Researcher: The target is the LprI-like N-terminal domain-containing protein from Bordetella, possibly just one domain of it: MNACEAAIGNQPRTAMQACLSSRLKNAQENLQRAYARARDELKAIDSSATPHALQALKASRESFNVFMDKECKRQGAAMLGGSGSGDVELACQVALTRWRADALRQD

The starting binder is a nanobody, numbered sequentially like the target rather than by an antibody scheme: QVQLVESGGGLVQAGGSLRLSCAASGSISSFNIMGWYRQAPGKQRELVAAIAGESSTMYADSVKGRFTLSRDNAKNTVYLQMNSLKPEDTAVYYCNVFTGESYWGQGTQVTVSS

Modelled complex:
Amino acid sequence: MNACEAAIGNQPRTAMQACLSSRLKNAQENLQRAYARARDELKAIDSSATPHALQALKASRESFNVFMDKECKRQGAAMLGGSGSGDVELACQVALTRWRADALRQD
Amino acid sequence: QVQLVESGGGLVQAGGSLRLSCAASGSISSFNIMGWYRQAPGKQRELVAAIAGESSTMYADSVKGRFTLSRDNAKNTVYLQMNSLKPEDTAVYYCNVFTGESYWGQGTQVTVSS
């Protein structure tokens, strides 16, 4: 279920795109803060293993971006040209970005 | 509500293999993201592998070629086949399921002796 369906109810599709775009922007900001926190924690440890861990974090971030792009394009394509394909792609991006940020939190 | 049951951890010698499984039950959509994270003492929790849909997978660079994630959608279960295990793979492995929100397992210990 996408992040905006309850929020917009029966409003026009333009409201859906605006809602999803806003939610994506917020999710991206939260994810960037999560990456920064993870990086800063590694730097604060400052062990001989820190450079390898920083490179692994960077590589994992790059792999996630590729994964999200491909999967969300696949979900949009599964709409077979329907008018909601862009909404599905954006909703996927919101969901995966939130998933990544939540998983990076060290609770 | 989603419940996760993890199994398959244990002690194994370096070079050996283990297969982890994670069965999800409860209010699960047919489309979800499932995967494995791990955390060793004194280290951050890291993504090991994740699968979306039937075949969209990602792996940590440190496990590519050695670990294989697969999914049985009929059972809402993912399997992590871990081959060529190294002491560096020693960690608690956590199942993660995302259905619009994240659910986490209790963790299963994997210990690789040198």

Where does it sit?

Modeller: The structures are modelled, so every binding effect here is a prediction. The nanobody covers a mostly helical surface. CDR2 meets target Phe67 and Glu71, CDR1 and CDR3 gather around target Trp99, and the framework reaches target Glu41 and Ala103. This design is the first baseline.

Researcher: Does Phe31Ile + Met58Ala favour or disfavour complex formation?

Modeller: It is predicted to disfavour it strongly. In the baseline, CDR1's Phe31 touches target Gln75, and CDR2's Met58 lies against target Ser63, Phe64 and Phe67. The mutant has no reliable pose. Both side chains shrink, so lost packing at either could be responsible.

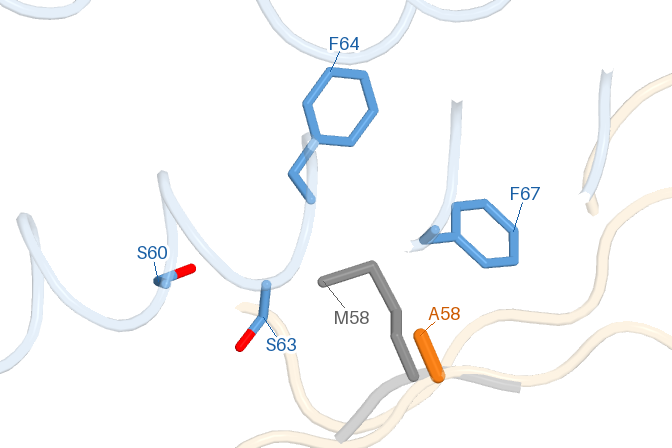
Met58Ala by target Ser63, Phe64 and Phe67, with the old side chain gray, the new orange and the target blue throughout. Here and below, any dashes link polar atoms that lie close in one sampled model; the text follows the consensus of the predictions, so the two can differ.

Researcher: Phe98Leu: tighter, looser or the same?

Modeller: Much looser, by prediction. Phe98 in CDR3 rests on target Ala95 and Trp99, whereas leucine yields no dependable pose. A flat aromatic ring probably fits there better than a smaller, branched chain.

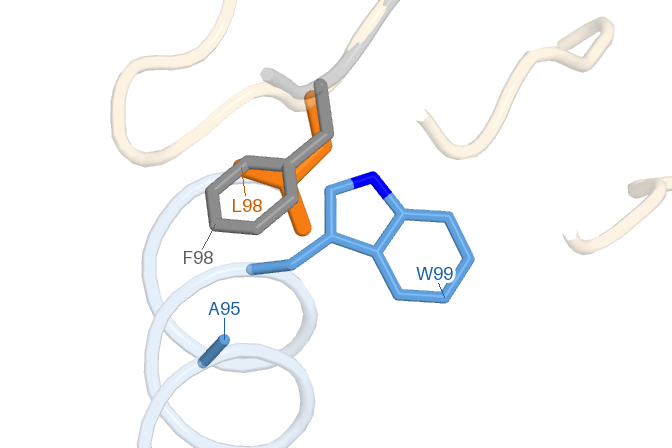
Phe98Leu, overlaid on the baseline pose, by target Ala95 and Trp99.

Researcher: Could Ser102Thr weaken the interaction?

Modeller: Unlikely; it is expected to strengthen it. This CDR3 position keeps its hydrogen bond to target Asp102. Binder Asn96 gains packing on target Trp99, and binder Gly100 a backbone hydrogen bond to target Arg98. Threonine's methyl may steady the loop. This becomes the baseline.

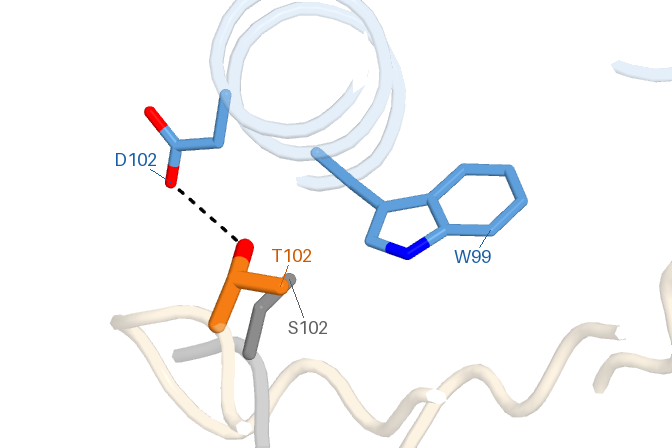
Ser102Thr beside target Trp99 and Asp102.

Researcher: Is binding favoured by Ser29Leu + Thr102Ala?

Modeller: It is heavily disfavoured in the model, with no clear placement. CDR1's Ser29 has no lasting target contact, while alanine removes the hydroxyl that can bond to target Asp102. That loss is plausible as a cause, but not isolated.

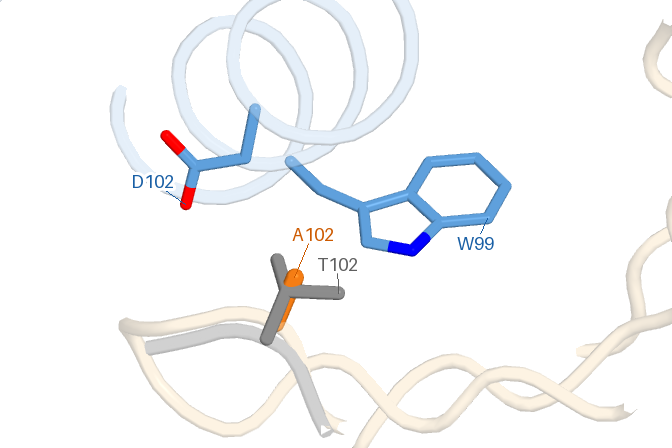
Thr102Ala, overlaid on the baseline pose, near target Trp99 and Asp102.

Researcher: What is the verdict on Ser56Phe?

Modeller: Far looser, as computed. CDR2's Ser56 hydrogen-bonds to target Glu71 and Arg74. Phenylalanine instead leans on target Phe67 and Lys70, and CDR3 loses its contacts with target Arg98. Nonpolar packing apparently cannot replace the hydroxyl's bonds.

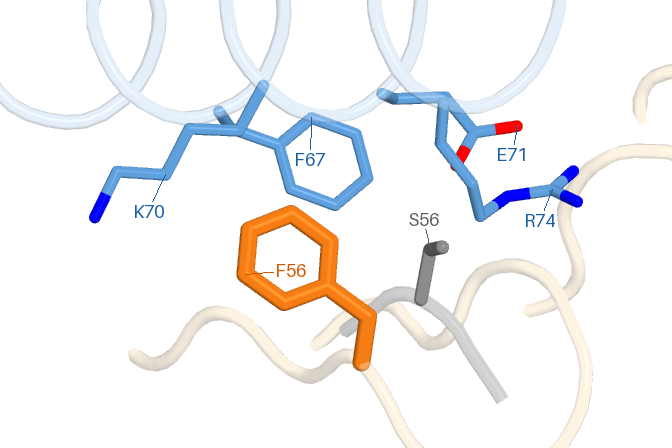
Ser56Phe among target Phe67, Lys70, Glu71 and Arg74.

Researcher: Could Gly53Ser + Thr102Asp weaken binding?

Modeller: Yes, severely, the prediction says, leaving no credible pose. CDR2's Gly53 only grazes target Glu71 and Arg74. Aspartate replaces a hydrogen-bond partner of target Asp102 with a like charge, so repulsion is possible, though either substitution could contribute.

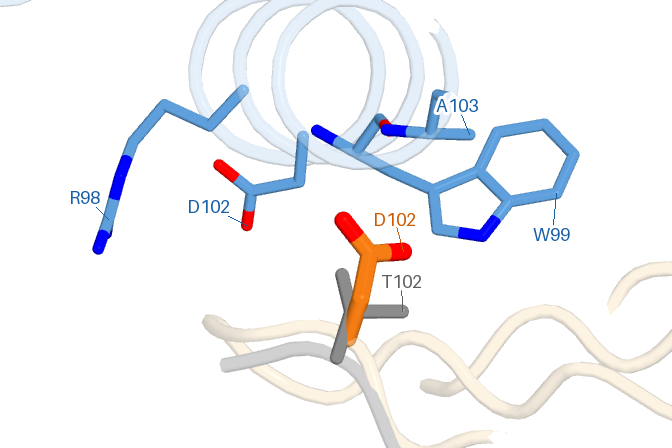
Thr102Asp, overlaid on the baseline pose, near target Trp99 and Asp102.

Researcher: Is the complex favoured or disfavoured by Gly100Ser?

Modeller: Strongly disfavoured, by prediction. Gly100 in CDR3 bonds through its backbone to target Arg98, and the mutant finds no settled pose. The loop may need backbone angles that glycine adopts most easily.

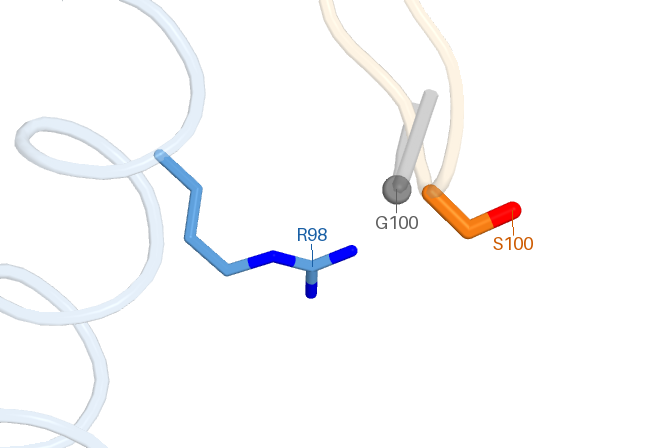
Gly100Ser, overlaid on the baseline pose, near target Arg98.

Researcher: Tighter or looser with Phe31Tyr + Ala50Thr?

Modeller: Much looser in the model, with placement uncertain. Phe31 has no stable contact in this baseline, while CDR2's Ala50 sits against target Trp99. A larger, polar threonine might crowd that ring, but the tyrosine may matter too.

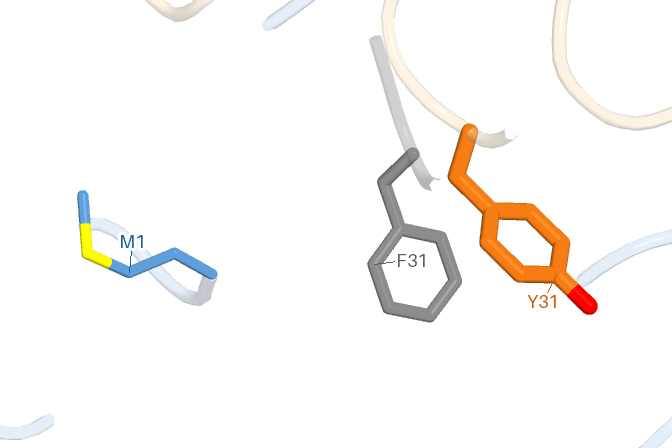
Phe31Tyr, overlaid on the baseline pose, near target Met1.

Researcher: Might Ser56Thr weaken the interaction?

Modeller: Unlikely; the prediction is stronger binding. Threonine retains the hydrogen bond to target Glu71, gives up the one to target Arg74 and adds packing on target Phe67. Binder Phe31 gains contact with target Leu96, while binder Asn96 loses packing on target Trp99. A hydroxyl plus a methyl seems to suit this boundary between charged and aromatic residues. It is the new baseline.

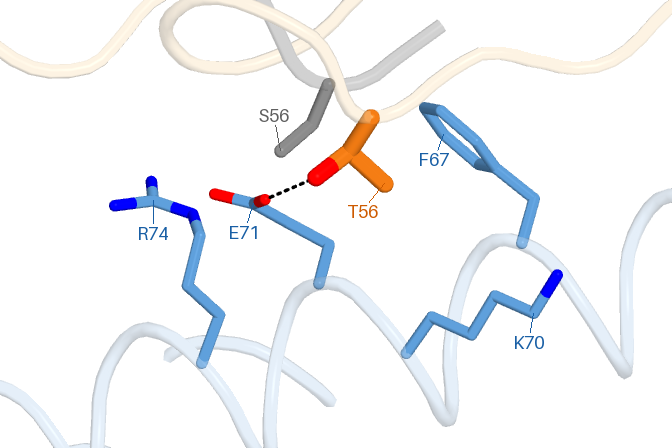
Ser56Thr among target Phe67, Lys70, Glu71 and Arg74.

Researcher: Does Ala52Trp + Thr99Val favour the complex?

Modeller: It is computed to disfavour it greatly, and no trustworthy pose emerges. CDR2's Ala52 nestles against target Phe67 and Glu71, while CDR3's Thr99 just brushes target Met1. Tryptophan may be too bulky, although its effect is not separated from valine's.

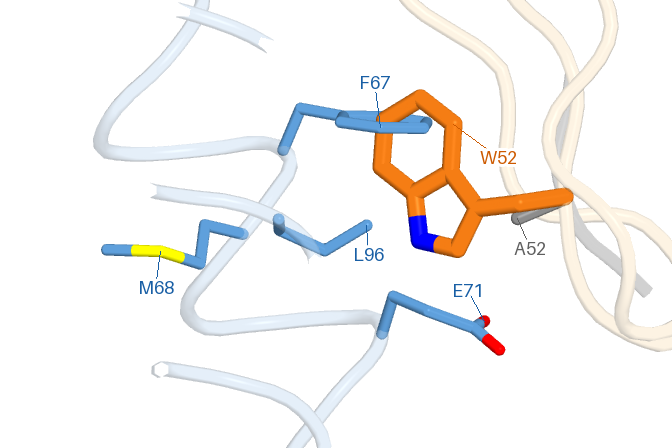
Ala52Trp, overlaid on the baseline pose, by target Phe67, Glu71 and Leu96.

Researcher: Your verdict on Gly53Asn + Gly100Tyr?

Modeller: Looser, as predicted. Asn53, like glycine, scarcely meets target Glu71 and Arg74. Gly100 by now only skims target Met1; tyrosine packs against target Ala95, and binder Thr102 gains contact with target Trp99. These added contacts do not explain the decline.

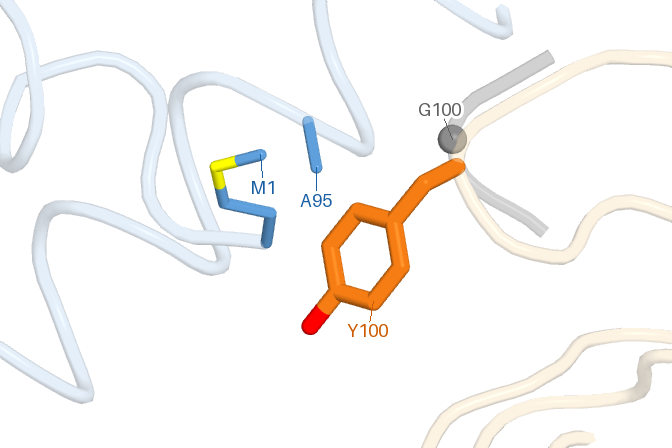
Gly100Tyr near target Met1 and Ala95.

Researcher: Could Gly100Thr weaken binding?

Modeller: Yes, a large weakening is expected. Threonine grazes target Met1 just as glycine does, and binder Phe31 loses target Leu96. So small a contact change suggests that loop shape is the issue.

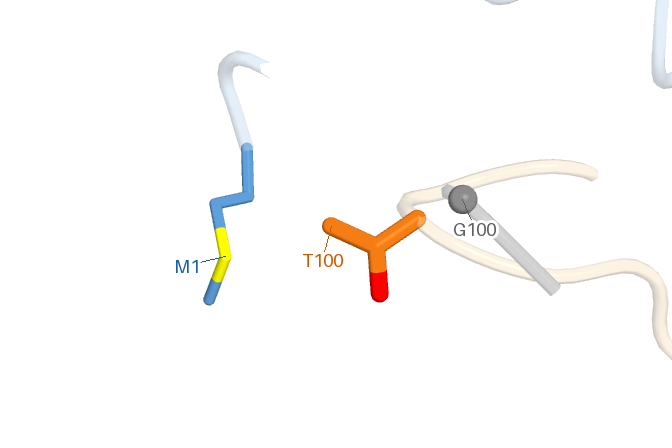
Gly100Thr near target Met1.

Researcher: Is formation favoured or disfavoured by Ala52Leu + Phe98Tyr?

Modeller: Sharply disfavoured in the prediction, without a reliable pose. Leucine adds bulk where alanine meets target Phe67 and Glu71. Tyrosine adds a hydroxyl to the ring lying on target Met1, Ala95 and Trp99. Either could upset a close fit.

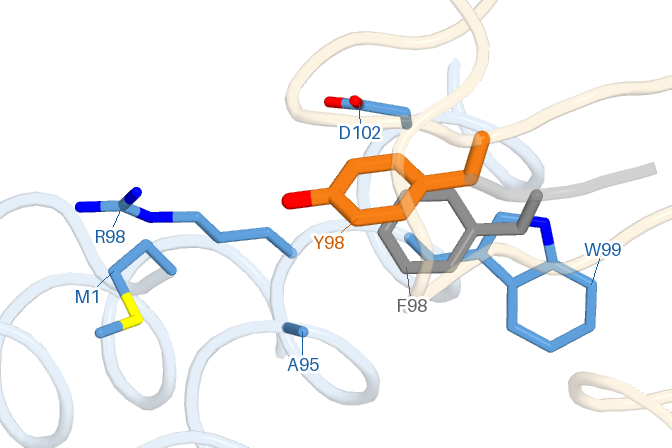
Phe98Tyr near target Met1, Ala95 and Trp99.

Researcher: Gly53Ile + Met58Phe: tighter, looser or the same?

Modeller: Tighter, by prediction. Phe58 covers target Ser63, Phe64 and Phe67 as methionine does, perhaps matching the aromatic patch better. Ile53 hardly touches target Arg74, but its binder neighbour Glu54 now packs there. Binder Phe31, Ala52 and Trp104 lose contact with target Leu96, Phe67 and Ala103, respectively. Neither substitution can take sole credit, and both join the baseline.

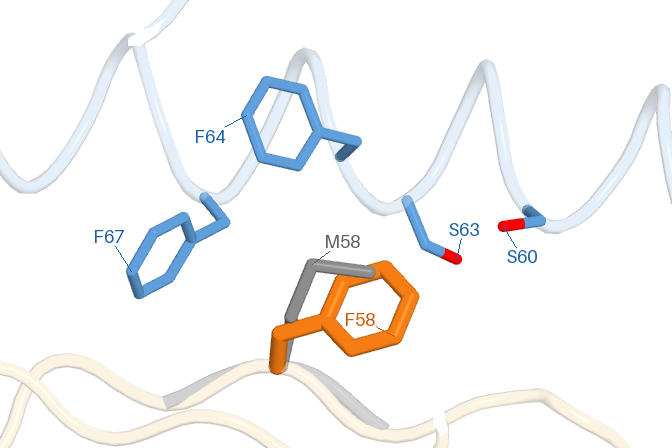
Met58Phe beside target Ser63, Phe64 and Phe67.

Researcher: Could Thr57Leu weaken the interaction?

Modeller: Yes, the model expects a steep drop and gives no firm pose. Thr57 in CDR2 has only glancing contact with target Phe67, so contacts offer little explanation.

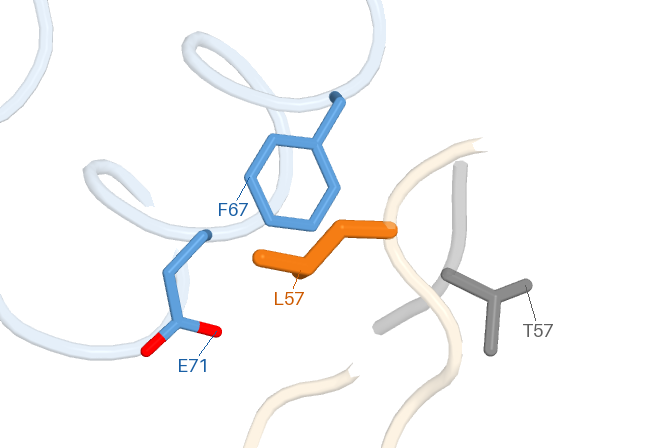
Thr57Leu, overlaid on the baseline pose, near target Phe67 and Glu71.

Researcher: Does Thr102Val favour or disfavour binding?

Modeller: It strongly disfavours it, as modelled, leaving the pose unresolved. Valine keeps threonine's shape without the hydroxyl, suggesting that group matters. Yet Thr102 in this baseline merely brushes target Trp99, so a lost bond to target Asp102 cannot be assumed.

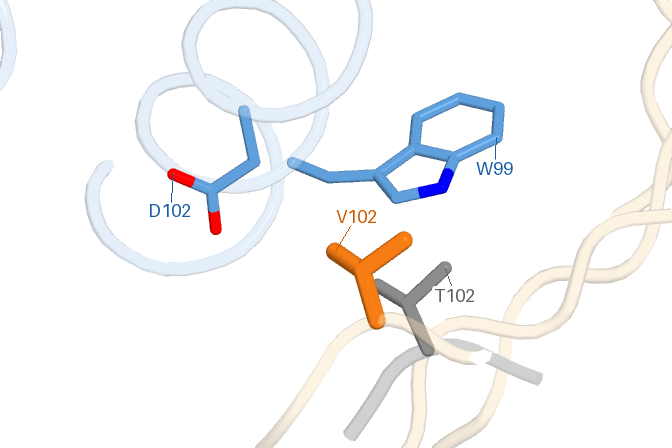
Thr102Val near target Trp99 and Asp102.

Researcher: And the verdict on Thr56Val?

Modeller: Predicted to be far looser. Threonine packs against target Phe67, Lys70 and Glu71 and hydrogen-bonds to that glutamate. Valine keeps only Phe67, and framework Arg45 loses target Gln106. Since the shapes are similar, the hydroxyl looks decisive.

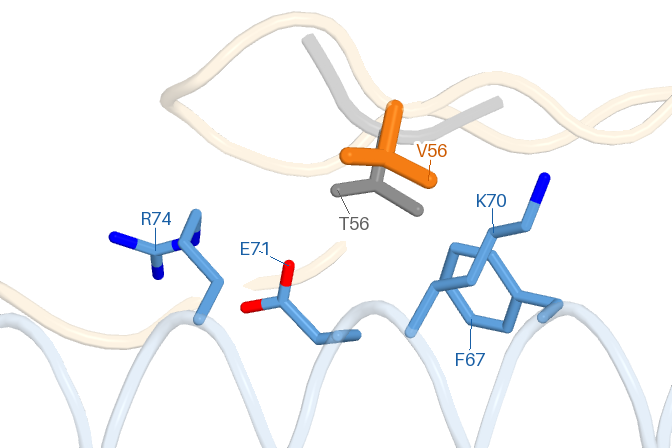
Thr56Val among target Phe67, Lys70, Glu71 and Arg74.

Researcher: Might Thr57Ala weaken binding?

Modeller: Yes, greatly, according to the prediction, with no convincing pose. Little direct contact with target Phe67 is at stake. As both larger and smaller replacements fare badly, threonine may support CDR2's shape.

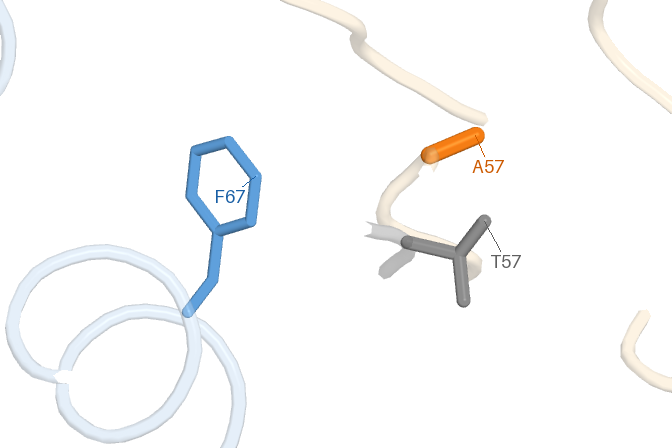
Thr57Ala near target Phe67.

Researcher: Is the complex favoured by Ala52Lys?

Modeller: It is predicted to be strongly disfavoured. Alanine touches target Glu71, but lysine gives no dependable pose despite its complementary charge. Together with the tryptophan and leucine mutants, this suggests too little room.

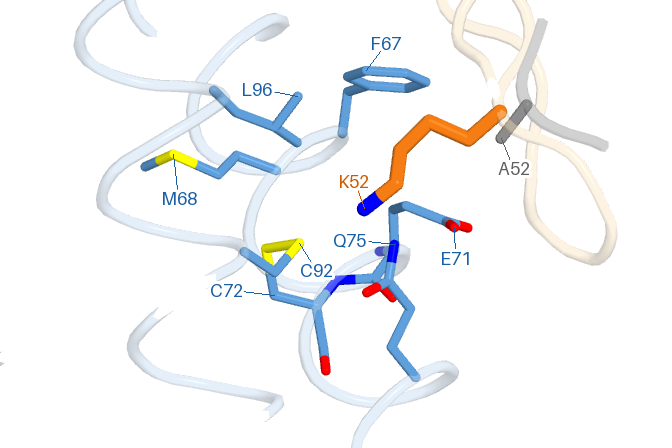
Ala52Lys, overlaid on the baseline pose, by target Phe67, Glu71 and Leu96.

Researcher: Which design is best overall?

Modeller: The one carrying Gly53Ile + Ser56Thr + Met58Phe + Ser102Thr, with a confidently modelled interface and far better predicted binding than the start: QVQLVESGGGLVQAGGSLRLSCAASGSISSFNIMGWYRQAPGKQRELVAAIAIESTTFYADSVKGRFTLSRDNAKNTVYLQMNSLKPEDTAVYYCNVFTGETYWGQGTQVTVSS

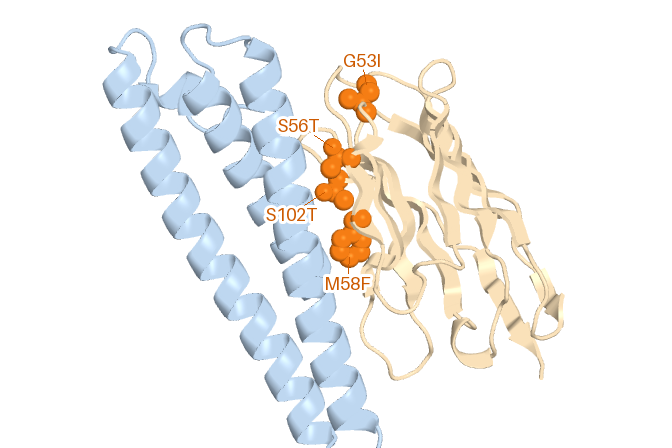
The final complex, target pale blue and binder pale orange, with side chains that differ from the start as orange spheres.

Researcher: What does this target want from a binder?

Modeller: The predictions favour nonpolar packing on its aromatic patches, with polar groups alongside. Binder Ile33, Tyr37 and Phe98 surround target Trp99, to which binder Asn96 hydrogen-bonds, and binder Phe58 covers target Phe64 and Phe67. Binder position 56 does best with threonine, whose hydroxyl meets target Glu71. Framework Gln39, Gln44 and Arg45 hydrogen-bond to target Gln106, Glu41 and the Ala103 backbone, respectively, though no mutant tests them.

On the binder, the predictions also favour small alanine at 52, phenylalanine at 98, glycine at 100, and threonine at 57 and 102. They argue against bulk at 52, removing the hydroxyl at 56 or 102, and assuming that a residue with little target contact is free to change.